Mutants of a minibinder against dephospho-CoA kinase

The target was dephospho-CoA kinase from Betaproteobacteria: MAAPAPLQGTSRCIGLTGGIGSGKSTVARLFETHFAIGLVDADAVSRRLTAAGGAAVPAIAARFGPAFVTADGAMDRARMRALVFADRSARQALEQLLHPLIFEAIDARVHALRAQGMRDVLLDIPLLVESPHWPARLQHIIVVDCPPAVQLARVVQRSALPAQQVQAIIASQASRTQRLRFADSVVANDAIDLATLATHVTALGQLLRLPVRAAVAPGA

The starting binder: RWSRDDRFAVVALFKRADDPQGRWNAEEFDFNSHDEALRMYEYLLERLASLAADGLLTHFRVTLRRL

Predicted complex (target, then binder):
Amino acid sequence: MAAPAPLQGTSRCIGLTGGIGSGKSTVARLFETHFAIGLVDADAVSRRLTAAGGAAVPAIAARFGPAFVTADGAMDRARMRALVFADRSARQALEQLLHPLIFEAIDARVHALRAQGMRDVLLDIPLLVESPHWPARLQHIIVVDCPPAVQLARVVQRSALPAQQVQAIIASQASRTQRLRFADSVVANDAIDLATLATHVTALGQLLRLPVRAAVAPGA
Amino acid sequence: RWSRDDRFAVVALFKRADDPQGRWNAEEFDFNSHDEALRMYEYLLERLASLAADGLLTHFRVTLRRL
Repeated sequence: MAAPAPLQGTSRCIGLTGGIGSGKSTVARLFETHFAIGLVDADAVSRRLTAAGGAAVPAIAARFGPAFVTADGAMDRARMRALVFADRSARQALEQLLHPLIFEAIDARVHALRAQGMRDVLLDIPLLVESPHWPARLQHIIVVDCPPAVQLARVVQRSALPAQQVQAIIASQASRTQRLRFADSVVANDAIDLATLATHVTALGQLLRLPVRAAVAPGA
Repeated sequence: RWSRDDRFAVVALFKRADDPQGRWNAEEFDFNSHDEALRMYEYLLERLASLAADGLLTHFRVTLRRL
């Protein structure tokens, strides 16, 4: 078995994932604050692909019909949501259409970040373990973990969504156990304060040998 | 996902409520199996959360990491 490549010669794609309400975005921001890394937000990539002029829109029109494209050239999100909620085959077709485009767009962004000098890239991927392809492409997977009851409480507190709808979202995602089985590292984020979470994130980043942000020079 | 040579560490860190100096205590467990490490992670997280809920700990965290 070979040891991991040295930091100087190593460019890594590190996955970050976690269930709804786990605090994954907070962990992503903490990594970005303390370390000189590139951050890629897979949800933002997906939104751009289906926005007006997005690369996925022609394929959506071809697969689902022009009724699924708005007048300004974006995917009709409400119409698509209604279809995929009622029709599992349509949901699978949309996912199969989007996944290769999302991979391609994320690869392009990683390449651009590396060209800008970022040695390590953090890929924020909410449905990482649900993908048949992501785990094999990543050098390290960080799971932000919390119990489903904590997920529910946090989302209900922060949103206007009814608890039953939040429970359905949690149930639609990989289970806690399924997610943890992919983890090279776990950041537990249940019932702890932000300062304790920041200490955990900072310690993990140091153990992973992520580049530390340069301090701002005094008097600048 | 894991090879036979992969090792995993689970670390519990905690502060006792009855320690006026607030010192961190650490327990570390090493495993050759991700499944065993994961079971220890889940057990320790539940145990430490329970102790904190009973007021016996002021702070705790549990980590799992591939070595």

All structures and binding outcomes here were computed by a model, and none was measured.

The first mutant changed the binder's R to A at position 65, in strand 3, and predicted affinity was far higher. Both side chains lay against target L207. With alanine, however, binder L67 also reached L207, and binder T63 gained a hydrogen bond to target H200 and contact with target L204. The long, charged arginine had probably kept the strand from settling onto these leucines. This mutant became the parent.

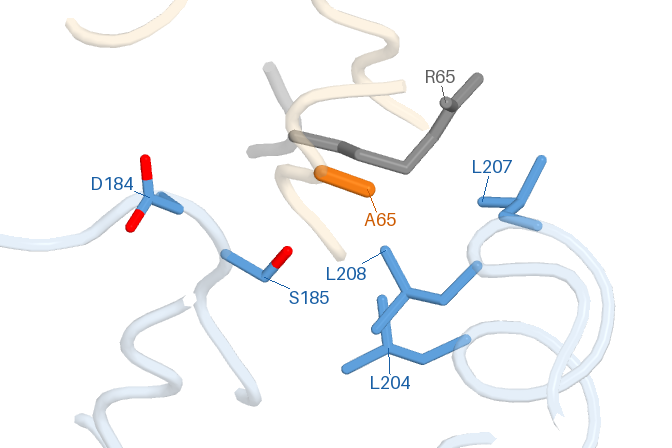
R to A at binder position 65, with the old side chain gray, the new one orange, and target residues including L204, L207 and L208 blue. In every panel, a dashed line is a polar contact in that particular model; the text follows the consensus of the predictions, so the two can differ.

With H to E at position 34, in helix 1, the modelled interface deteriorated sharply. The histidine had rested against target R181 and hydrogen-bonded to the backbone of target A183. Glutamate might have paired with the arginine, but it could not be placed reliably, so the loss of the histidine's contacts was only a likely cause.

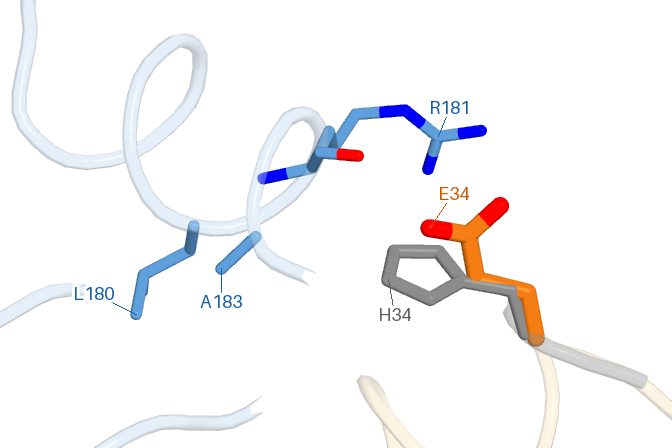
H to E at binder position 34, with target L180, R181 and A183.

Mutating F to L at position 8, in strand 1, gave far lower predicted affinity. The phenylalanine had only grazed target D184, and leucine made no consistent contact. Binder T63 also came away from target L204. So little direct contact hardly explained the drop, though the ring may have supported the binder's own fold.

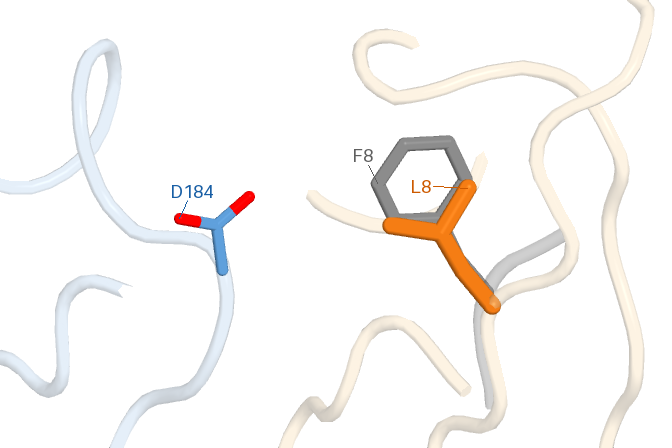
F to L at binder position 8, with target D184.

For Y to Q at position 41, in helix 1, predicted affinity was lower. The tyrosine had hydrogen-bonded to target D145 while lying across D145, L180, V186 and A188, and glutamine kept only V186. Elsewhere, binder L13, W24 and R61 picked up target A203, T199 and D190, respectively, while binder W2 and T63 lost their packing against target D184 and L204. The gains apparently could not replace a broad ring suited to this largely nonpolar patch.

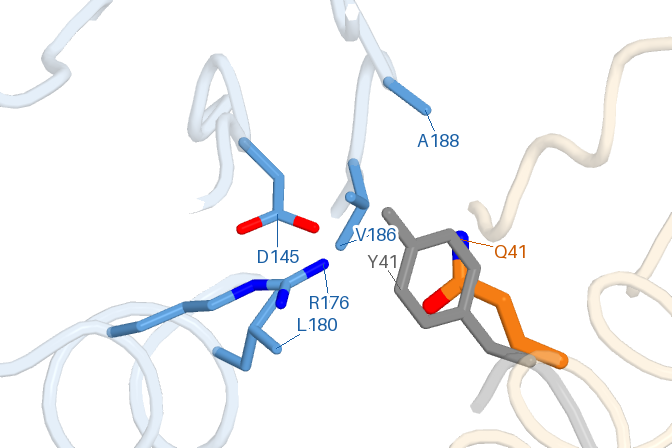
Y to Q at binder position 41, with target D145, L180, V186 and A188.

Shortening L to A at position 67, the binder's C-terminal residue, made the modelled interface deteriorate badly. Alanine lost the leucine's hold on target L207, and binder T63 no longer packed against target H200 or L204. The hydrophobic contact between the two leucines probably pinned down the end of strand 3.

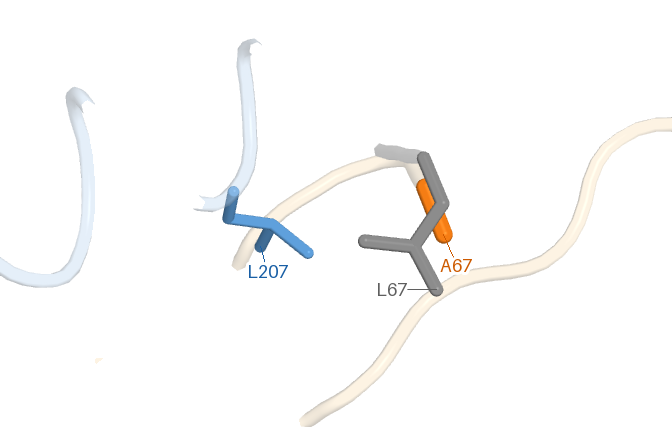
L to A at binder position 67, with target L207.

The mutant with H to V at position 34 had far lower predicted affinity than the parent. Like glutamate, valine had no dependable placement. That an acidic and a nonpolar replacement both fared poorly suggested a need for something histidine offered, perhaps a flat ring against target R181 combined with a hydrogen bond to the backbone of target A183.

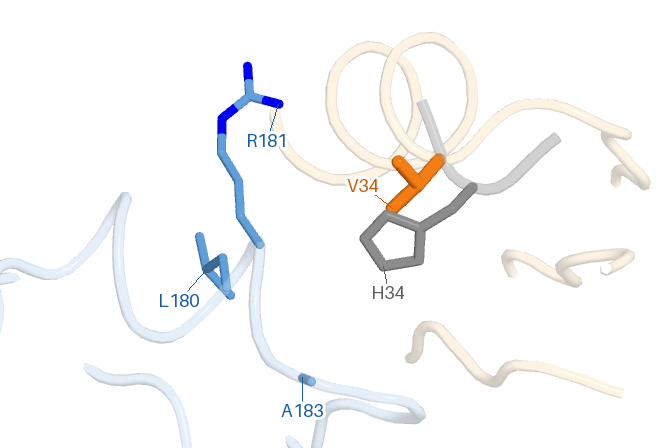
H to V at binder position 34, with target L180, R181 and A183.

After E to V at position 42, in helix 1, the modelled interface deteriorated. Glutamate had been at the edge of contact with target L180, and valine, although hydrophobic, did not settle against that leucine. The contacts offered no clear explanation.

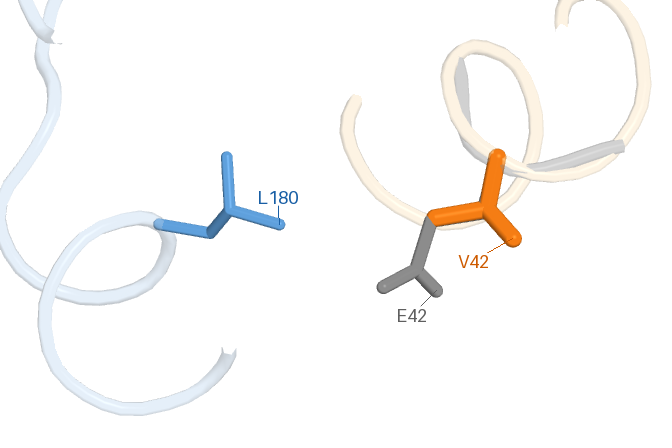
E to V at binder position 42, with target L180.

Changing R to Y at position 61, in strand 3, gave higher predicted affinity. Arginine had hydrogen-bonded to the backbone of target A188 and run along target T196, L197 and H200. Tyrosine sat further along the same target helix, touching T199, H200 and A203 and hydrogen-bonding to the T199 backbone. An uncharged residue may have suited this face of the helix better. The mutant became the new parent.

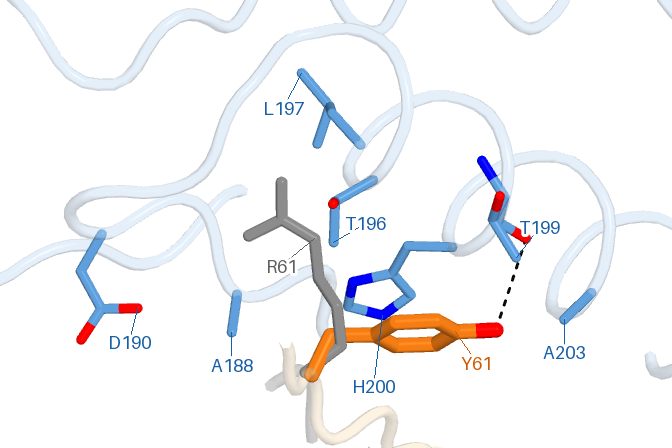
R to Y at binder position 61, with target A188, T196, T199, H200 and A203.

With L to Y at position 38, in helix 1, predicted affinity was much lower. Leucine had contacted both target L180 and R181, whereas tyrosine kept only L180. Binder H34 gained a hydrogen bond to the backbone of target L180, but binder V62 and T63 lost their contacts with target H200. The larger side chain probably did not fit and shifted the binder enough to disturb strand 3.

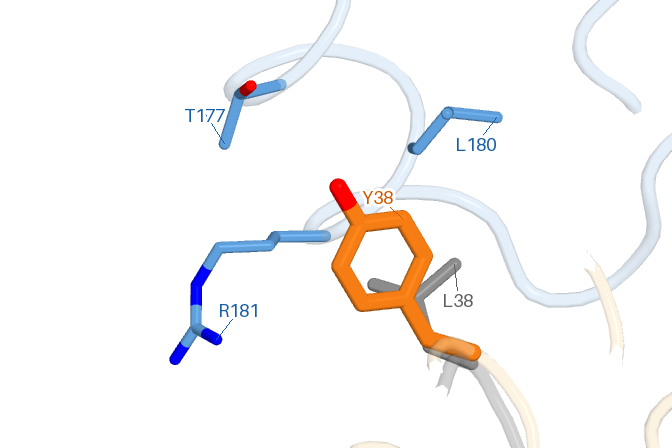
L to Y at binder position 38, with target T177, L180 and R181.

The modelled interface deteriorated on mutating L to F at position 45, further along helix 1. Phenylalanine kept the leucine's contact with target A188 and added target P147 and D190. However, binder W2 and W24 came off target A183 and T199, respectively, and the backbone of binder V62 lost its hydrogen bond to target H200. The extra local contact seemed to come at the expense of the wider fit.

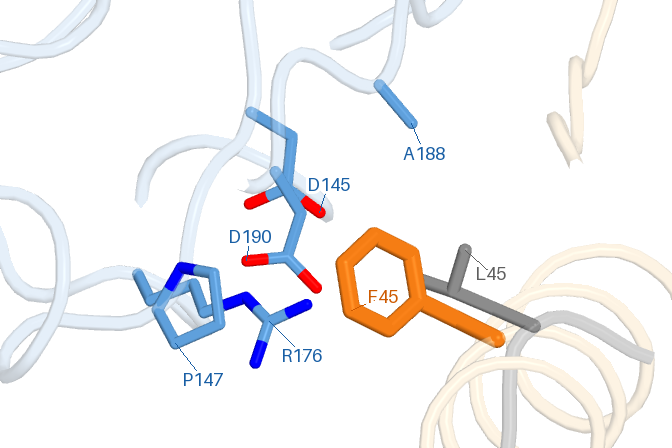
L to F at binder position 45, with target P147, A188 and D190.

Next came H to Y at position 59, in strand 3, for which predicted affinity was far lower. Histidine had only brushed target D193 and T196, while tyrosine pressed against T196 and hydrogen-bonded to target H200. Binder D35 gained a salt bridge to target R181, and binder Y61 reached target A188. Against that, binder W24 and Y61 both lost packing with target T199, and binder W2 left target A183. The ring may have made its contacts by displacing more useful ones.

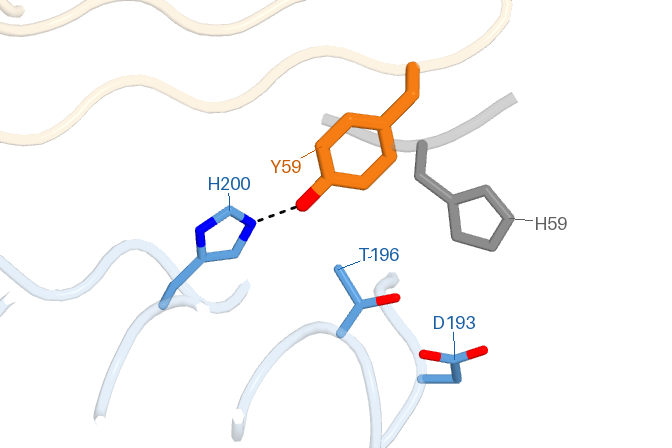
H to Y at binder position 59, with target D193, T196 and H200.

With Y to G at position 61, the modelled interface improved. The tyrosine's contacts with target T199, H200 and A203 gave way to a hydrogen bond between the glycine backbone and H200. Binder L13 now lay against target T199 and H200, and binder Y41 against target D145, although binder V62 lost its hydrogen bond to H200 and binder T63 its packing there. Glycine, uncharged like tyrosine, probably also made room for the target helix to meet the binder's sheet. This mutation was carried forward into the parent.

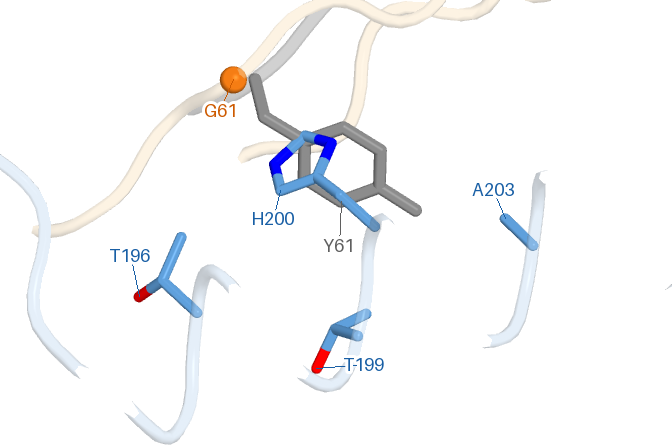
Y to G at binder position 61, with target T196, T199, H200 and A203.

Mutating L to M at position 64, in strand 3, left predicted affinity about the same. Both residues touched target V186 and paired with it backbone to backbone. That hydrogen bond needed no particular side chain, and methionine apparently supplied a similar nonpolar surface. The parent kept leucine.

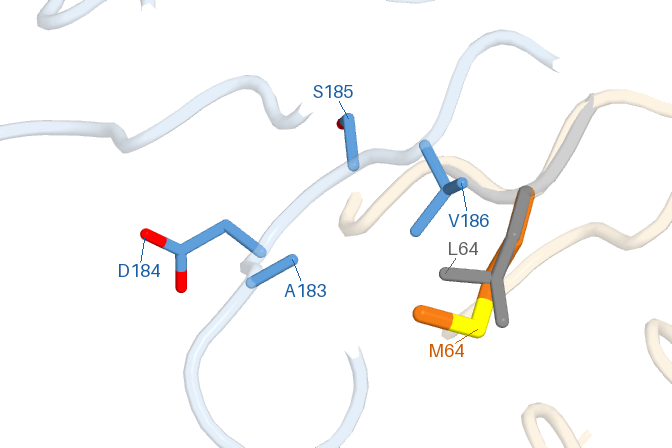
L to M at binder position 64, with target A183, D184, S185 and V186.

For F to Y at position 60, also in strand 3, the modelled interface was essentially unchanged. Both rings only skimmed target I192, T196 and H200, and tyrosine added a marginal contact with target D190. Its hydroxyl seemed to find no useful partner, and the mutation was not kept.

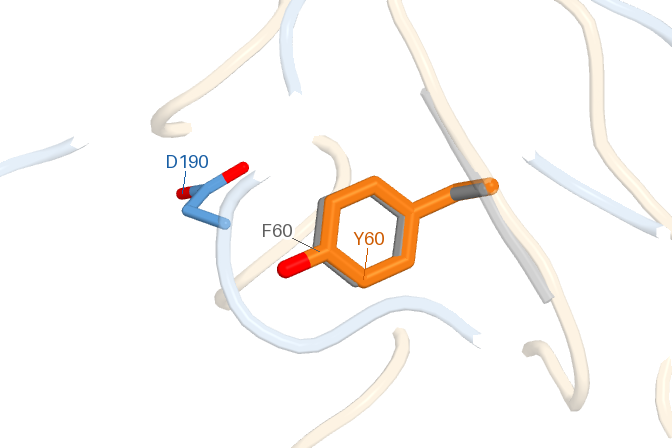
F to Y at binder position 60, with target D190.

The mutation F to E at position 60 made little difference to predicted affinity. Glutamate had the same faint contacts as phenylalanine, although binder L45 lost touch with target A188. Tolerance of both a ring and a charge suggested that this side chain contributed little to the interface. The parent stayed as it was.

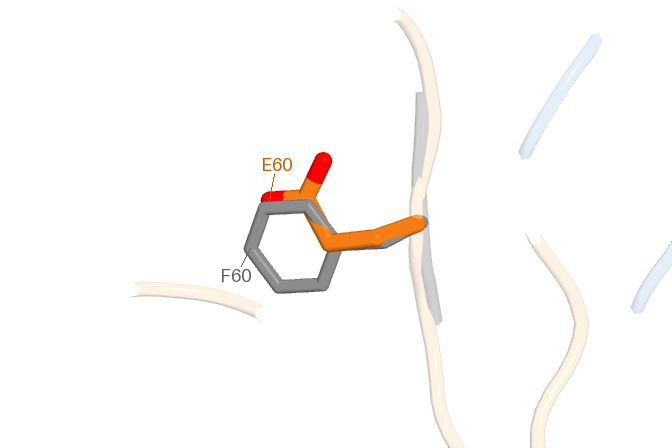
F to E at binder position 60, with no target residue near enough to be drawn.

With W to Y at position 2, in the N-terminal loop, the modelled interface held about level. Tyrosine preserved the hydrogen bond to target D184 but lost the tryptophan's contact with target F182, which suggested that this packing was dispensable. Tryptophan was retained.

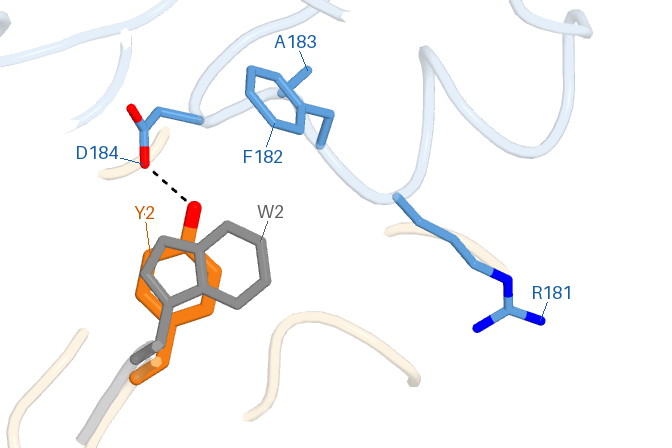
W to Y at binder position 2, with target R181, F182, A183 and D184.

The best design overall differed from the start by R to G at position 61 and R to A at position 65, and its predicted affinity was far higher. Its interface was modelled with confidence, and its sequence was: RWSRDDRFAVVALFKRADDPQGRWNAEEFDFNSHDEALRMYEYLLERLASLAADGLLTHFGVTLARL

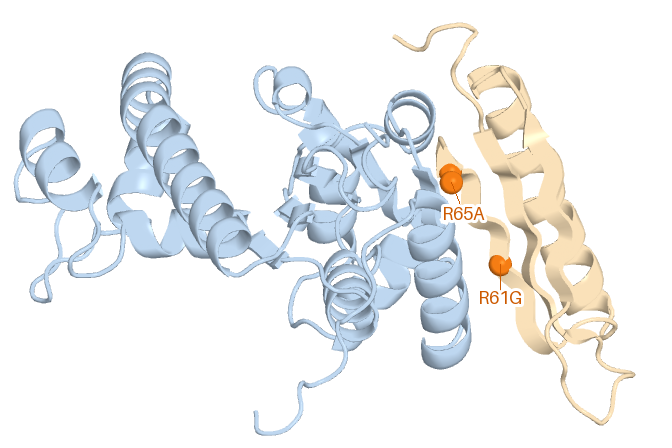
The final complex, with the target pale blue, the binder pale orange and the side chains that differ from the start as orange spheres.

Taken together, the predictions favored a binder that laid strand 3 along the edge of the target's sheet, with the backbones of binder V62, L64 and R66 hydrogen-bonded to target A188, V186 and D184, and R66 adding a salt bridge to D184. Where that strand faced the target helix from T196 to L207, they favored small, uncharged residues over arginine: glycine at binder position 61 and alanine at 65. Binder leucines covered this helix, L13 at target T199 and H200 and L67 at target L207.

On binder helix 1, the preferred residues were histidine at 34 for target R181 and A183, leucine at 38 for target L180 and R181, tyrosine at 41 for target D145, V186 and A188, and leucine at 45 for target A188. Binder positions 2, 60 and 64 tolerated the replacements tried. The predictions argued against putting aromatic rings at binder positions 38 or 45, tyrosine at 59, or smaller side chains at 41 or 67, and against replacing binder H34. They also favored keeping binder F8 and E42, even though both scarcely touched the target.